# A helical minibinder against a PIN domain-containing protein

The starting design is an 83-residue minibinder that rests its third and fourth helices against a PIN domain-containing protein from Actinomycetes.

Target sequence: MTGNRVYVLDSEGLSQWVRGERRMGAYLRHADEAGIPVVTTSMTLIEAYDPTRHLPKWHWALSKIRIEPVTEEIAKEATGLLKETGLHGHKYAIDAALAAVALRQPGPVTVFTSDEDDMRKLCADRVLLVKL

Starting design: SKKVKRVAKLMKNLMKVVKEEGLEGDPLVKKALEQAEAFAKGDAEGLKKLKKTVAKFSNKFPKQKAVRAVLPISAMLDEIENQ

Co-folded model of the target and the binder:
Amino acid sequence: MTGNRVYVLDSEGLSQWVRGERRMGAYLRHADEAGIPVVTTSMTLIEAYDPTRHLPKWHWALSKIRIEPVTEEIAKEATGLLKETGLHGHKYAIDAALAAVALRQPGPVTVFTSDEDDMRKLCADRVLLVKL
Amino acid sequence: SKKVKRVAKLMKNLMKVVKEEGLEGDPLVKKALEQAEAFAKGDAEGLKKLKKTVAKFSNKFPKQKAVRAVLPISAMLDEIENQ
């Protein structure tokens, strides 16, 4: 049972990829060689966007990852996570949407995040966390 | 060489994880060891091949500990290749 693992990027992970950070580049090449899809959410794109960055590099970077829309169904799942954890959507909306998308993926999920504590609260032990 | 020493250290760490997972007999592990040996003997293609083989381990080692160990090894091999 191989080939069903998924990597998920939070806003910092996406930003590092766009900036061309060496370690994140190595992670993305690793994922490509292993056949592991790299996923983020449409809300994470909004959070990571920097208007001062080189636009063709931004578009190129996004072409290498899968962008999951935050649909009404995913939003409802994200509010369910917030209810279970007692976290307020005012502070945690984007993280909760990312967690909902991560938990929908078909196989084992690794989330690359700058904030392990928040992602652990939302995902518990259901994902592997890699701190950035 | 400095690169050879760094790769040898990474392989030592990988084999510790492989042993803990009971995967010493896996064909990918044997291939990785052969590729690391080729690199140590001066075959630059050994490192390129080793990097690819180690990346395949992530789909072979689904347990959290193994993935956590393989990711930085894979990244460091990539960094060594691109220096």
């Amino acid at each position: 049972m191989t080939g069903n693992r998924v990597y998920v990027l939070d806003s910092e992970g996406l930003s590092q990829w766009v900036r061309g950070e060496r370690r994140m580049g190595a992670y993305l090449r690793h994922a490509d060689e292993a056949g592991i899809p790299v996923v983020t959410t449409s809300m994470t794109l909004i959070e990571a966007y920097d208007p001062t960055r080189h636009l063709p590099k931004w578009h190129w970077a996004l072409s290498k990852i899968r962008i999951e829309p935050v649909t009404e169904e995913i939003a409802k799942e994200a509010t369910g996570l917030l209810k279970e954890t007692g976290l307020h959507g005012h502070k945690y909306a984007i993280d909760a949407a990312l967690a909902a998308v991560a938990l929908r993926q078909p196989g084992p999920v690794t989330v690359f995040t700058s904030d392990e504590d928040d992602m652990r609260k939302l995902c518990a032990d259901r994902v592997l966390l890699v701190k950035l | 060489s400095k690169k050879v020493k760094r790769v040898a250290k990474l392989m030592k760490n990988l084999m510790k994880v492989v042993k803990e997972e009971g995967l010493e007999g896996d064909p990918l592990v044997k291939k990785a060891l052969e590729q690391a040996e080729a690199f140590a003997k001066g075959d630059a293609e050994g490192l390129k091949k080793l990097k690819k083989t180690v990346a395949k381990f992530s789909n072979k080692f689904p347990k959290q500990k193994a993935v956590r160990a393989v990711l930085p090894i894979s990244a460091m091999l990539d960094e060594i290749e691109n220096q």

Binder helix 4 runs along a target helix, with Leu71 among the target's aromatic Tyr7, Tyr27, His30 and Phe112. Its Asp78 and Glu79 form salt bridges to target Arg29 and Arg23, while its other end meets the target strand carrying Leu128. Binder helix 3 touches target His30, Glu33 and the neighboring loops. However plausible, all structures and binding effects here are computed, not measured.

## Round 1

Grafting histidine in place of Ser74 and tryptophan in place of Asp78 onto the starting design greatly loosens its predicted grip. The pair removes the serine that hydrogen-bonds to target His30 and the aspartate that pairs with target Arg29. The variant has no reliable modelled placement, and neither replacement can be blamed alone.

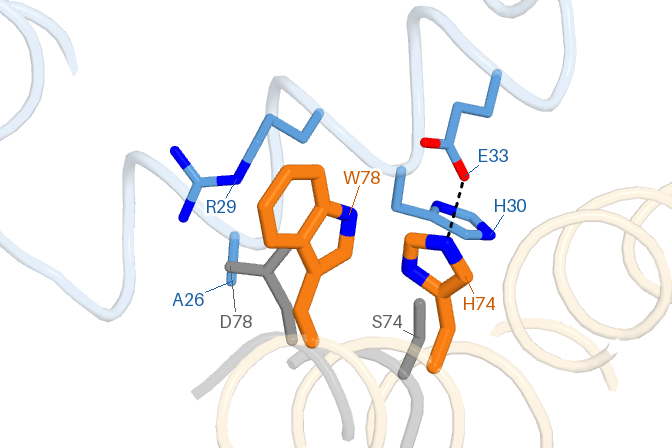
Histidine in place of Ser74 and tryptophan in place of Asp78 near target Arg29 and His30, with old side chains gray, new ones orange and target residues blue. The close-ups each come from a single predicted structure, whose polar contacts are dashed; a bond that most other predictions lack is treated as absent in the text.

## Round 2

Here lysine in place of Arg68 keeps predicted binding about steady. Both residues hydrogen-bond from helix 4 to the backbone of target Leu129. Lysine also rests against target Leu128, whose backbone gains a bond from binder Gln64, but the starting design remains the current lead.

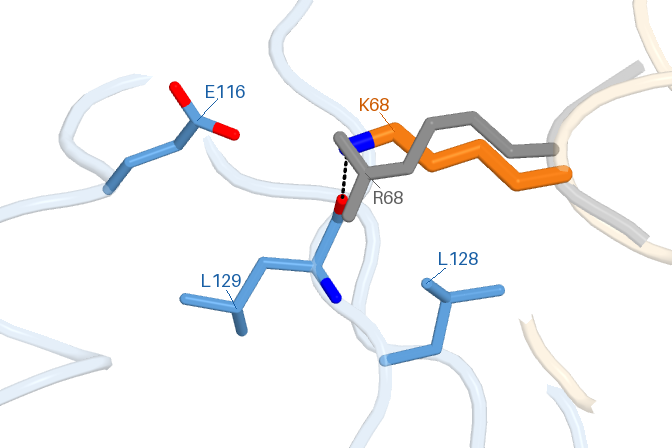
Lysine in place of Arg68, with target Glu116, Leu128 and Leu129.

## Round 3

The variant with tyrosine in place of Asn82 is predicted to be a far weaker binder than the current lead. The asparagine, at the end of helix 4, only grazes target Arg29. So slight a contact does not explain why the variant finds no convincing position on the target.

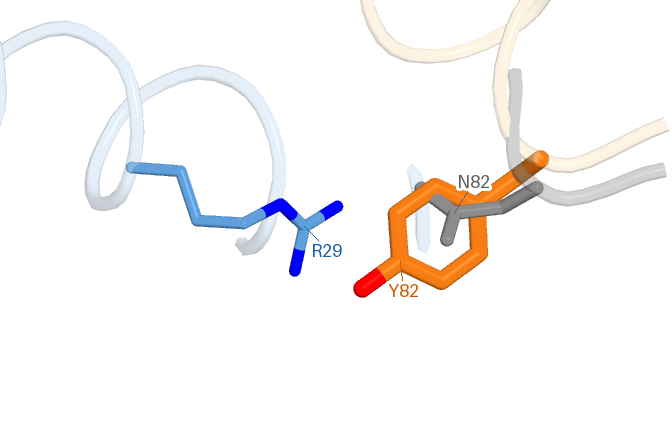
Tyrosine in place of Asn82, with target Arg29.

## Round 4

With glutamine in place of Pro72, the design is expected to bind the target better. Neither residue holds a steady target contact at this stage. Proline lacks the backbone amide hydrogen that helices use for hydrogen bonding, so removing it may stabilize helix 4. This variant becomes the current lead.

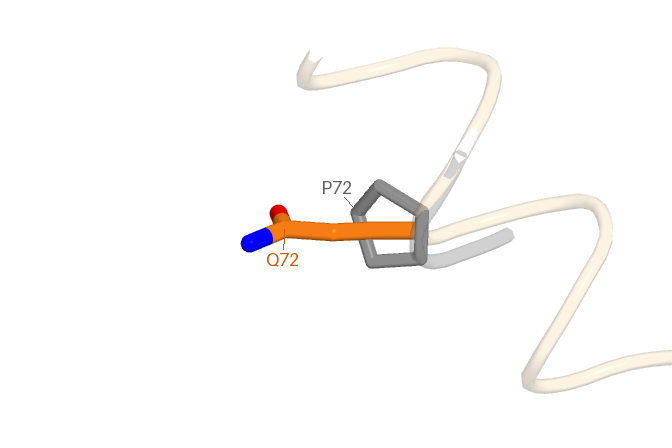
Glutamine in place of Pro72, with no target residue near enough to draw.

## Round 5

As long as it carries tyrosine in place of Asn59, the binder is predicted to fall far behind the current lead. The asparagine hydrogen-bonds from helix 3 to the backbone of target Ala34. A bulky ring probably cannot reproduce that short-range bond, and no dependable bound arrangement emerges.

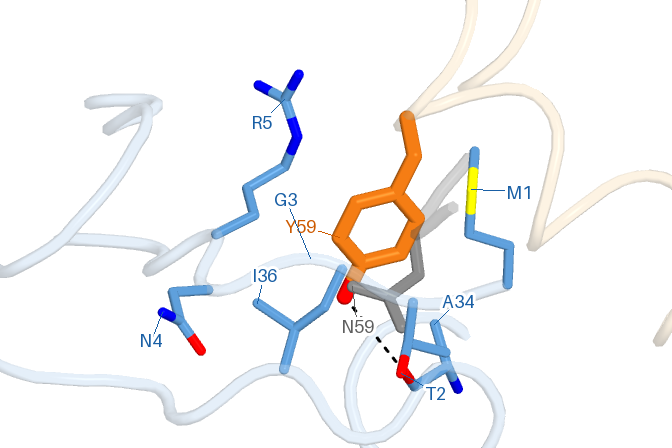
Tyrosine in place of Asn59, with target Gly3, Ala34 and Ile36.

## Round 6

Putting asparagine in place of Leu71 and valine in place of Ala75 sharply weakens the current lead's predicted grip. Leu71 sits in the target's aromatic cluster and Ala75 touches target Tyr27, whereas the variant's placement is uncertain. A polar amide plausibly suits those rings poorly, though this round does not separate the two replacements.

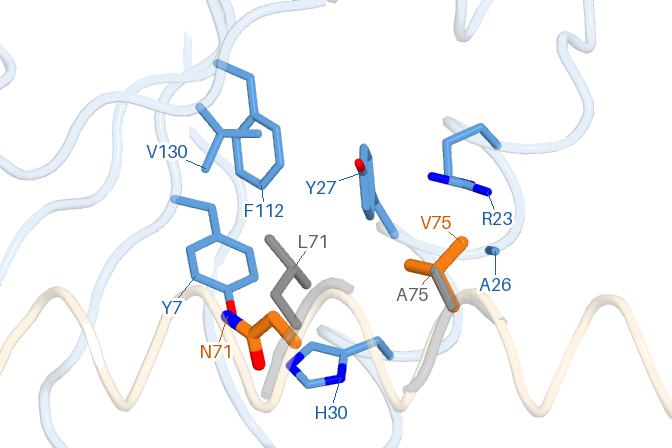
Asparagine in place of Leu71 and valine in place of Ala75, laid onto the earlier design's pose, with target Tyr7, Tyr27, His30 and Phe112.

## Round 7

Here leucine in place of Lys52 lowers predicted binding. Either side chain reaches from helix 3 to lie against target Glu33. Since the contact survives, the loss may come from removing a positive charge beside an acidic residue.

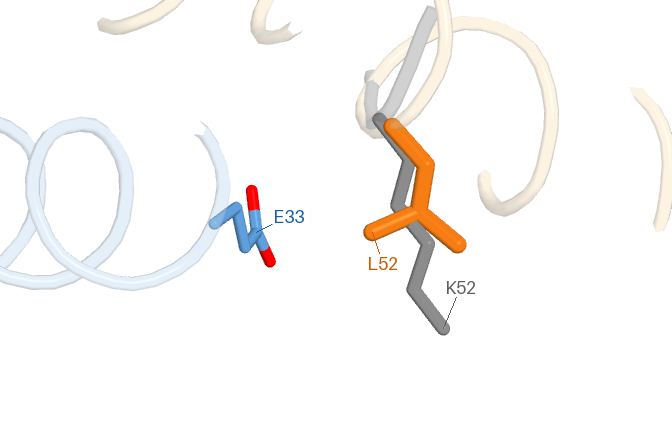
Leucine in place of Lys52, with target Glu33.

## Round 8

The variant with histidine in place of Leu71 is computed to be a much weaker binder than the current lead. Leucine's fit against target Tyr7, Tyr27, His30 and Phe112 gives way to a poorly defined complex. Together with round 6, this suggests that the cluster needs a nonpolar partner.

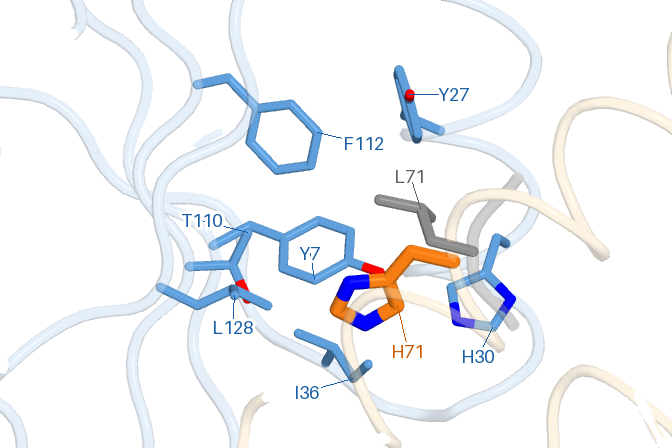
Histidine in place of Leu71, with target Tyr7, Tyr27, His30 and Phe112.

## Round 9

With histidine in place of Lys52 and leucine in place of Asn59, the design is expected to bind worse. Histidine hydrogen-bonds to target Glu33 but is usually uncharged. Leucine touches target Gly3 and Ile36 and gives up the bond to the backbone of target Ala34. Either trade could account for the decline.

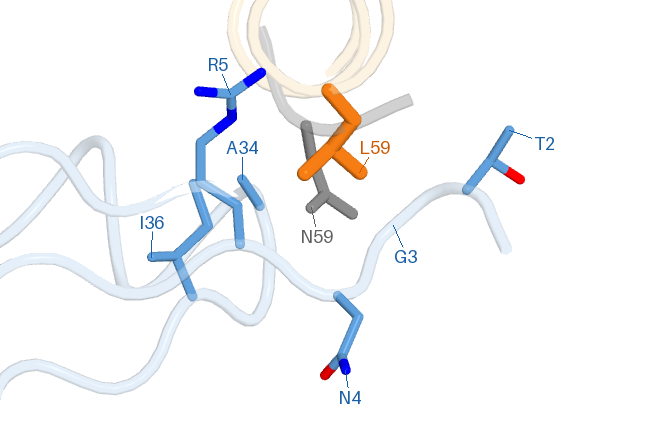
Leucine in place of Asn59, with target Gly3, Ala34 and Ile36.

## Round 10

As long as it carries tyrosine in place of Val67, the binder is predicted to outbind the current lead by a wide margin. Tyrosine keeps this helix 4 position against target Arg5 and Leu128 and adds a hydrogen bond to target Tyr7. A broad ring with a polar tip seems well matched to this partly polar patch.

The binder also shifts, bringing its Val54 against target His30 and its Lys51 away from the similarly charged target Arg29, so the gain may reflect more than one new bond. The replacement is carried forward.

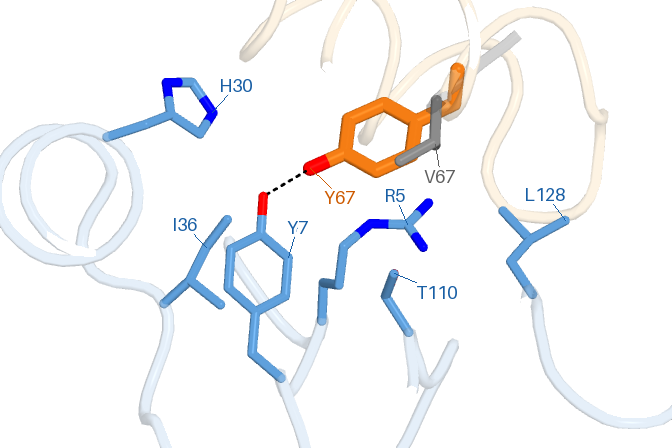
Tyrosine in place of Val67, with target Arg5, Tyr7 and Leu128.

## Round 11

Grafting lysine in place of Arg68 onto the current lead improves its predicted grip. Lysine keeps the bond to the backbone of target Leu129 and the contact with Val130, adds one with Leu128, and no longer crowds the target's positive Arg120. The same replacement makes little difference in round 2, so its value may depend on the shifted pose. It joins the current lead.

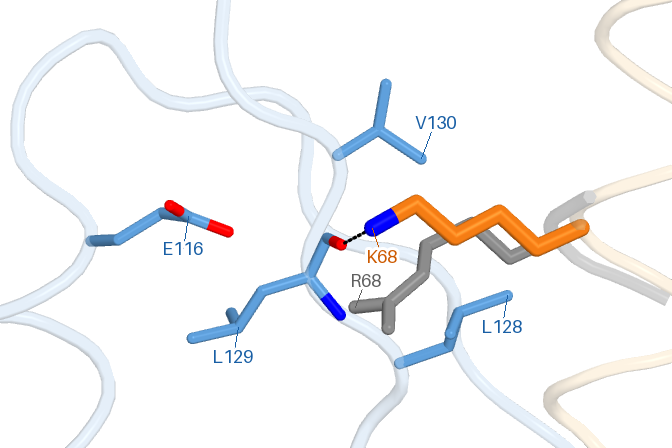
Lysine in place of Arg68, with target Leu128, Leu129 and Val130.

## Round 12

Here methionine in place of Gln64 reduces predicted binding. Glutamine, early in helix 4, leans on target Leu128, and methionine reaches both that residue and Val127. The added contact does not explain the loss, though a polar side chain may suit this edge of the interface better.

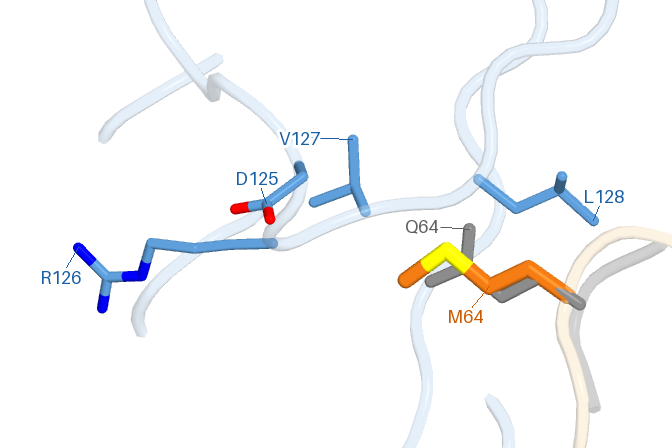
Methionine in place of Gln64, with target Val127 and Leu128.

## Round 13

The variant with isoleucine in place of Met11 is about level with the current lead in predicted binding. This exchanges one hydrophobic residue for another in helix 1, and neither makes lasting contact with the target. Methionine stays.

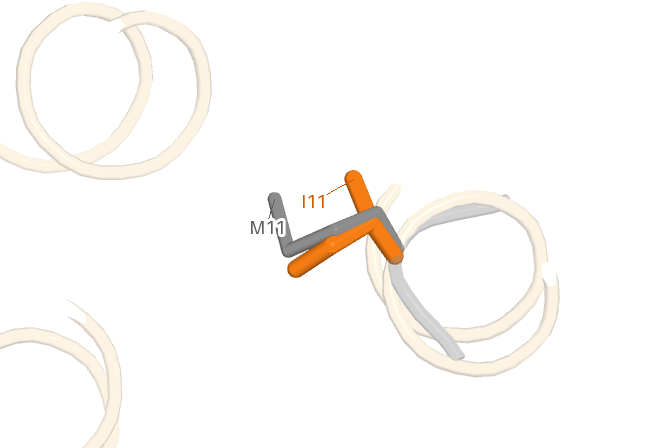
Isoleucine in place of Met11, with no target residue near enough to draw.

## Round 14

With leucine in place of Asn59, now on its own, the design is expected to bind far worse. A contact with target Thr2 replaces the bond to the backbone of target Ala34, and binder Lys52, Ala55 and Ser58 lose contacts with target Glu33 or His30. Taken with the tyrosine result, this suggests that asparagine helps seat helix 3.

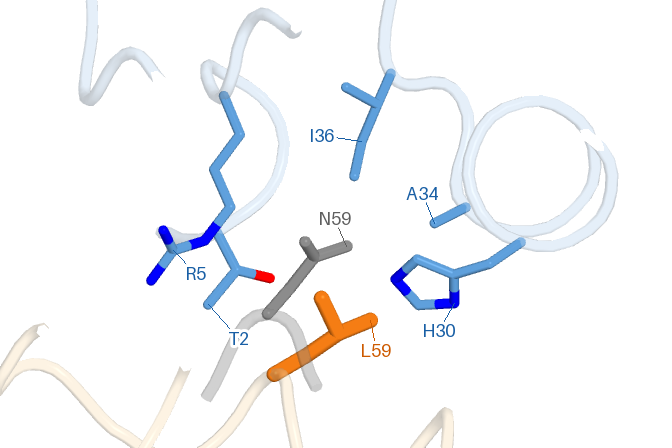
Leucine in place of Asn59, with target Thr2, His30 and Ala34.

## Round 15

As long as it carries aspartate in place of Leu28 and valine in place of Ala75, the binder is predicted to outbind the current lead. Binder position 28, in helix 2, has no steady target contact either way. Valine extends alanine's contact with target Tyr27 to Arg23 and Ala26, although binder Leu71 loses touch with target Tyr7 and Phe112.

Fuller packing against the target helix is a plausible cause, but neither replacement is tested alone. Both are carried forward.

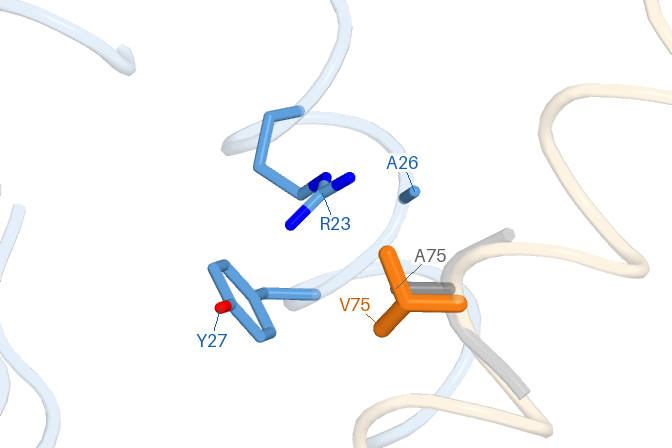
Valine in place of Ala75, with target Arg23, Ala26 and Tyr27.

## Round 16

Putting glutamate in place of Ser74 greatly loosens the current lead's predicted grip. Glutamate still touches and hydrogen-bonds to target His30, but brings a negative charge near target Glu33, and binder Lys52 and Ala55 lose their contacts there. Both repulsion and extra bulk probably disturb the fit.

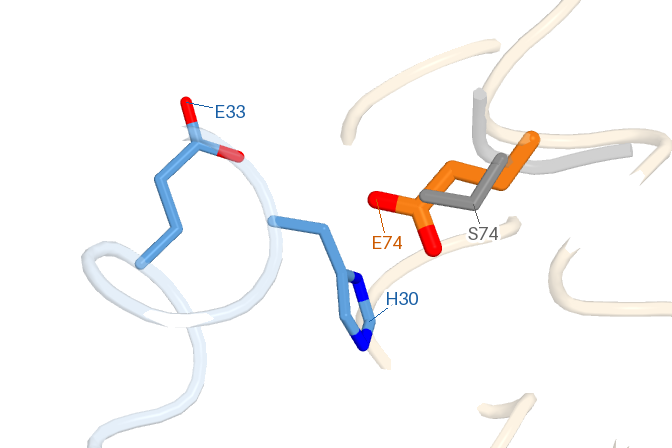
Glutamate in place of Ser74, with target His30 and Glu33.

## Round 17

Here tyrosine in place of Ala55 and aspartate in place of Asn82 lower predicted binding steeply. Tyrosine keeps alanine's contacts with target His30 and Glu33, and aspartate gains a salt bridge to target Arg22. However, binder Lys52 and Lys56 no longer rest against Glu33. The ring may wedge helix 3 away, though its effect is not isolated.

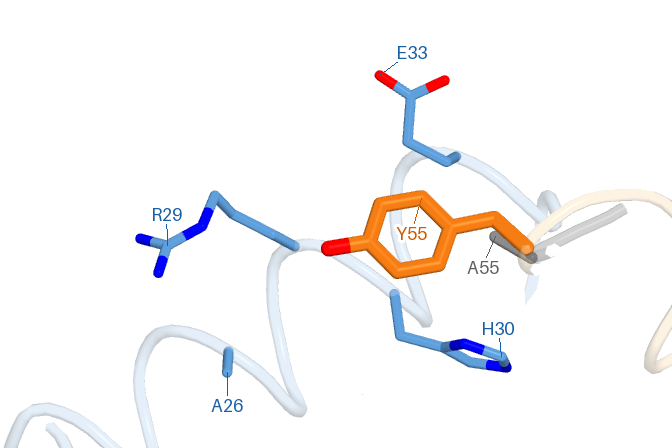
Tyrosine in place of Ala55, with target His30 and Glu33.

## Round 18

The variant with glutamate in place of Val75 is predicted to be a weaker binder than the current lead. Glutamate forms a salt bridge to target Arg22 but gives up contact with target Ala26. Binder Glu79 also loses its bridge to target Arg23, and binder Gln72 a hydrogen bond it has by now formed with target Tyr27. The added charge appears to reshuffle pairings at the expense of a snug fit.

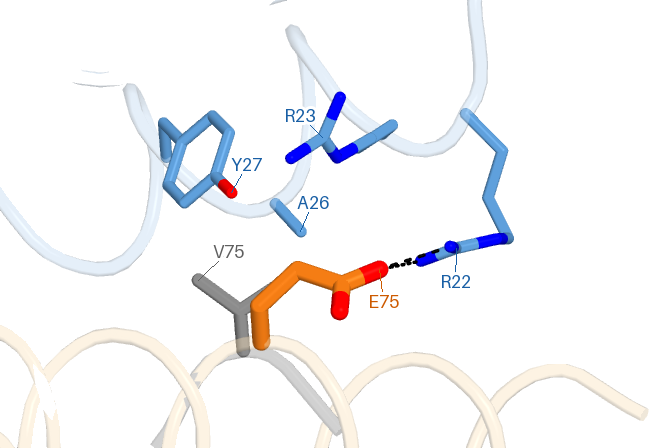
Glutamate in place of Val75, with target Arg22, Arg23, Ala26 and Tyr27.

## Round 19

With leucine in place of Ala55, the design is expected to bind far worse. Leucine touches target Ala34 as well as His30 and Glu33, yet binder Lys52 and Lys56 again lose their packing against Glu33. The echo of round 17 suggests that only a small side chain fits here.

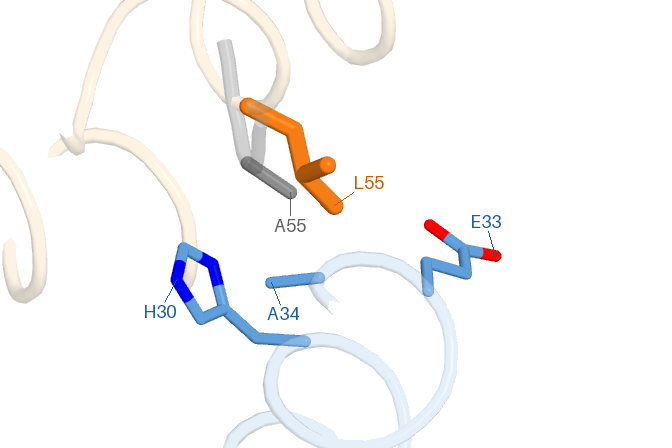
Leucine in place of Ala55, with target His30, Glu33 and Ala34.

## The resulting design

The best design is the lead from round 15, predicted to bind far better than the start. It carries aspartate in place of Leu28, tyrosine in place of Val67, lysine in place of Arg68, glutamine in place of Pro72 and valine in place of Ala75.

Final sequence: SKKVKRVAKLMKNLMKVVKEEGLEGDPDVKKALEQAEAFAKGDAEGLKKLKKTVAKFSNKFPKQKAYKAVLQISVMLDEIENQ

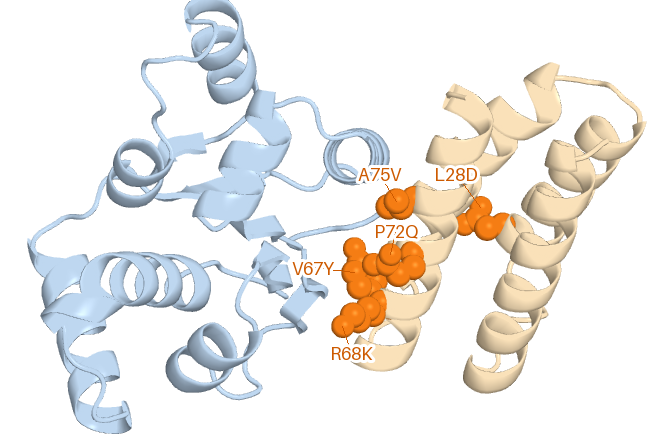
The whole final complex, with the target pale blue, the binder pale orange and side chains that differ from the start as orange spheres.

## What this target wants from a binder

Helix 4 carries most of the interface. The predictions favor tyrosine at 67 to reach target Tyr7, lysine at 68 alongside it against the target strand, and nonpolar leucine at 71 against target Tyr27 and His30. They prefer glutamine to proline at 72, where it ends up bonded to target Arg23 and Tyr27, and a compact hydrophobic residue at 75. Binder Asp78 and Glu79 complement the target's arginines, though neither is tested alone.

Around target His30 and Glu33, the predictions favor small binder residues, Ala55 and Ser74, with a positive Lys52 nearby. They also favor keeping the binder's polar Gln64 and Asn59, although the latter shows no steady contact in the final complex.

The changes to avoid, on these predictions, are bulk at 55, polar residues at 71, glutamate at 74 or 75, hydrophobic replacements at 52, 59 or 64, and tyrosine at 82. A new contact can cost more than it brings when it unseats its neighbors.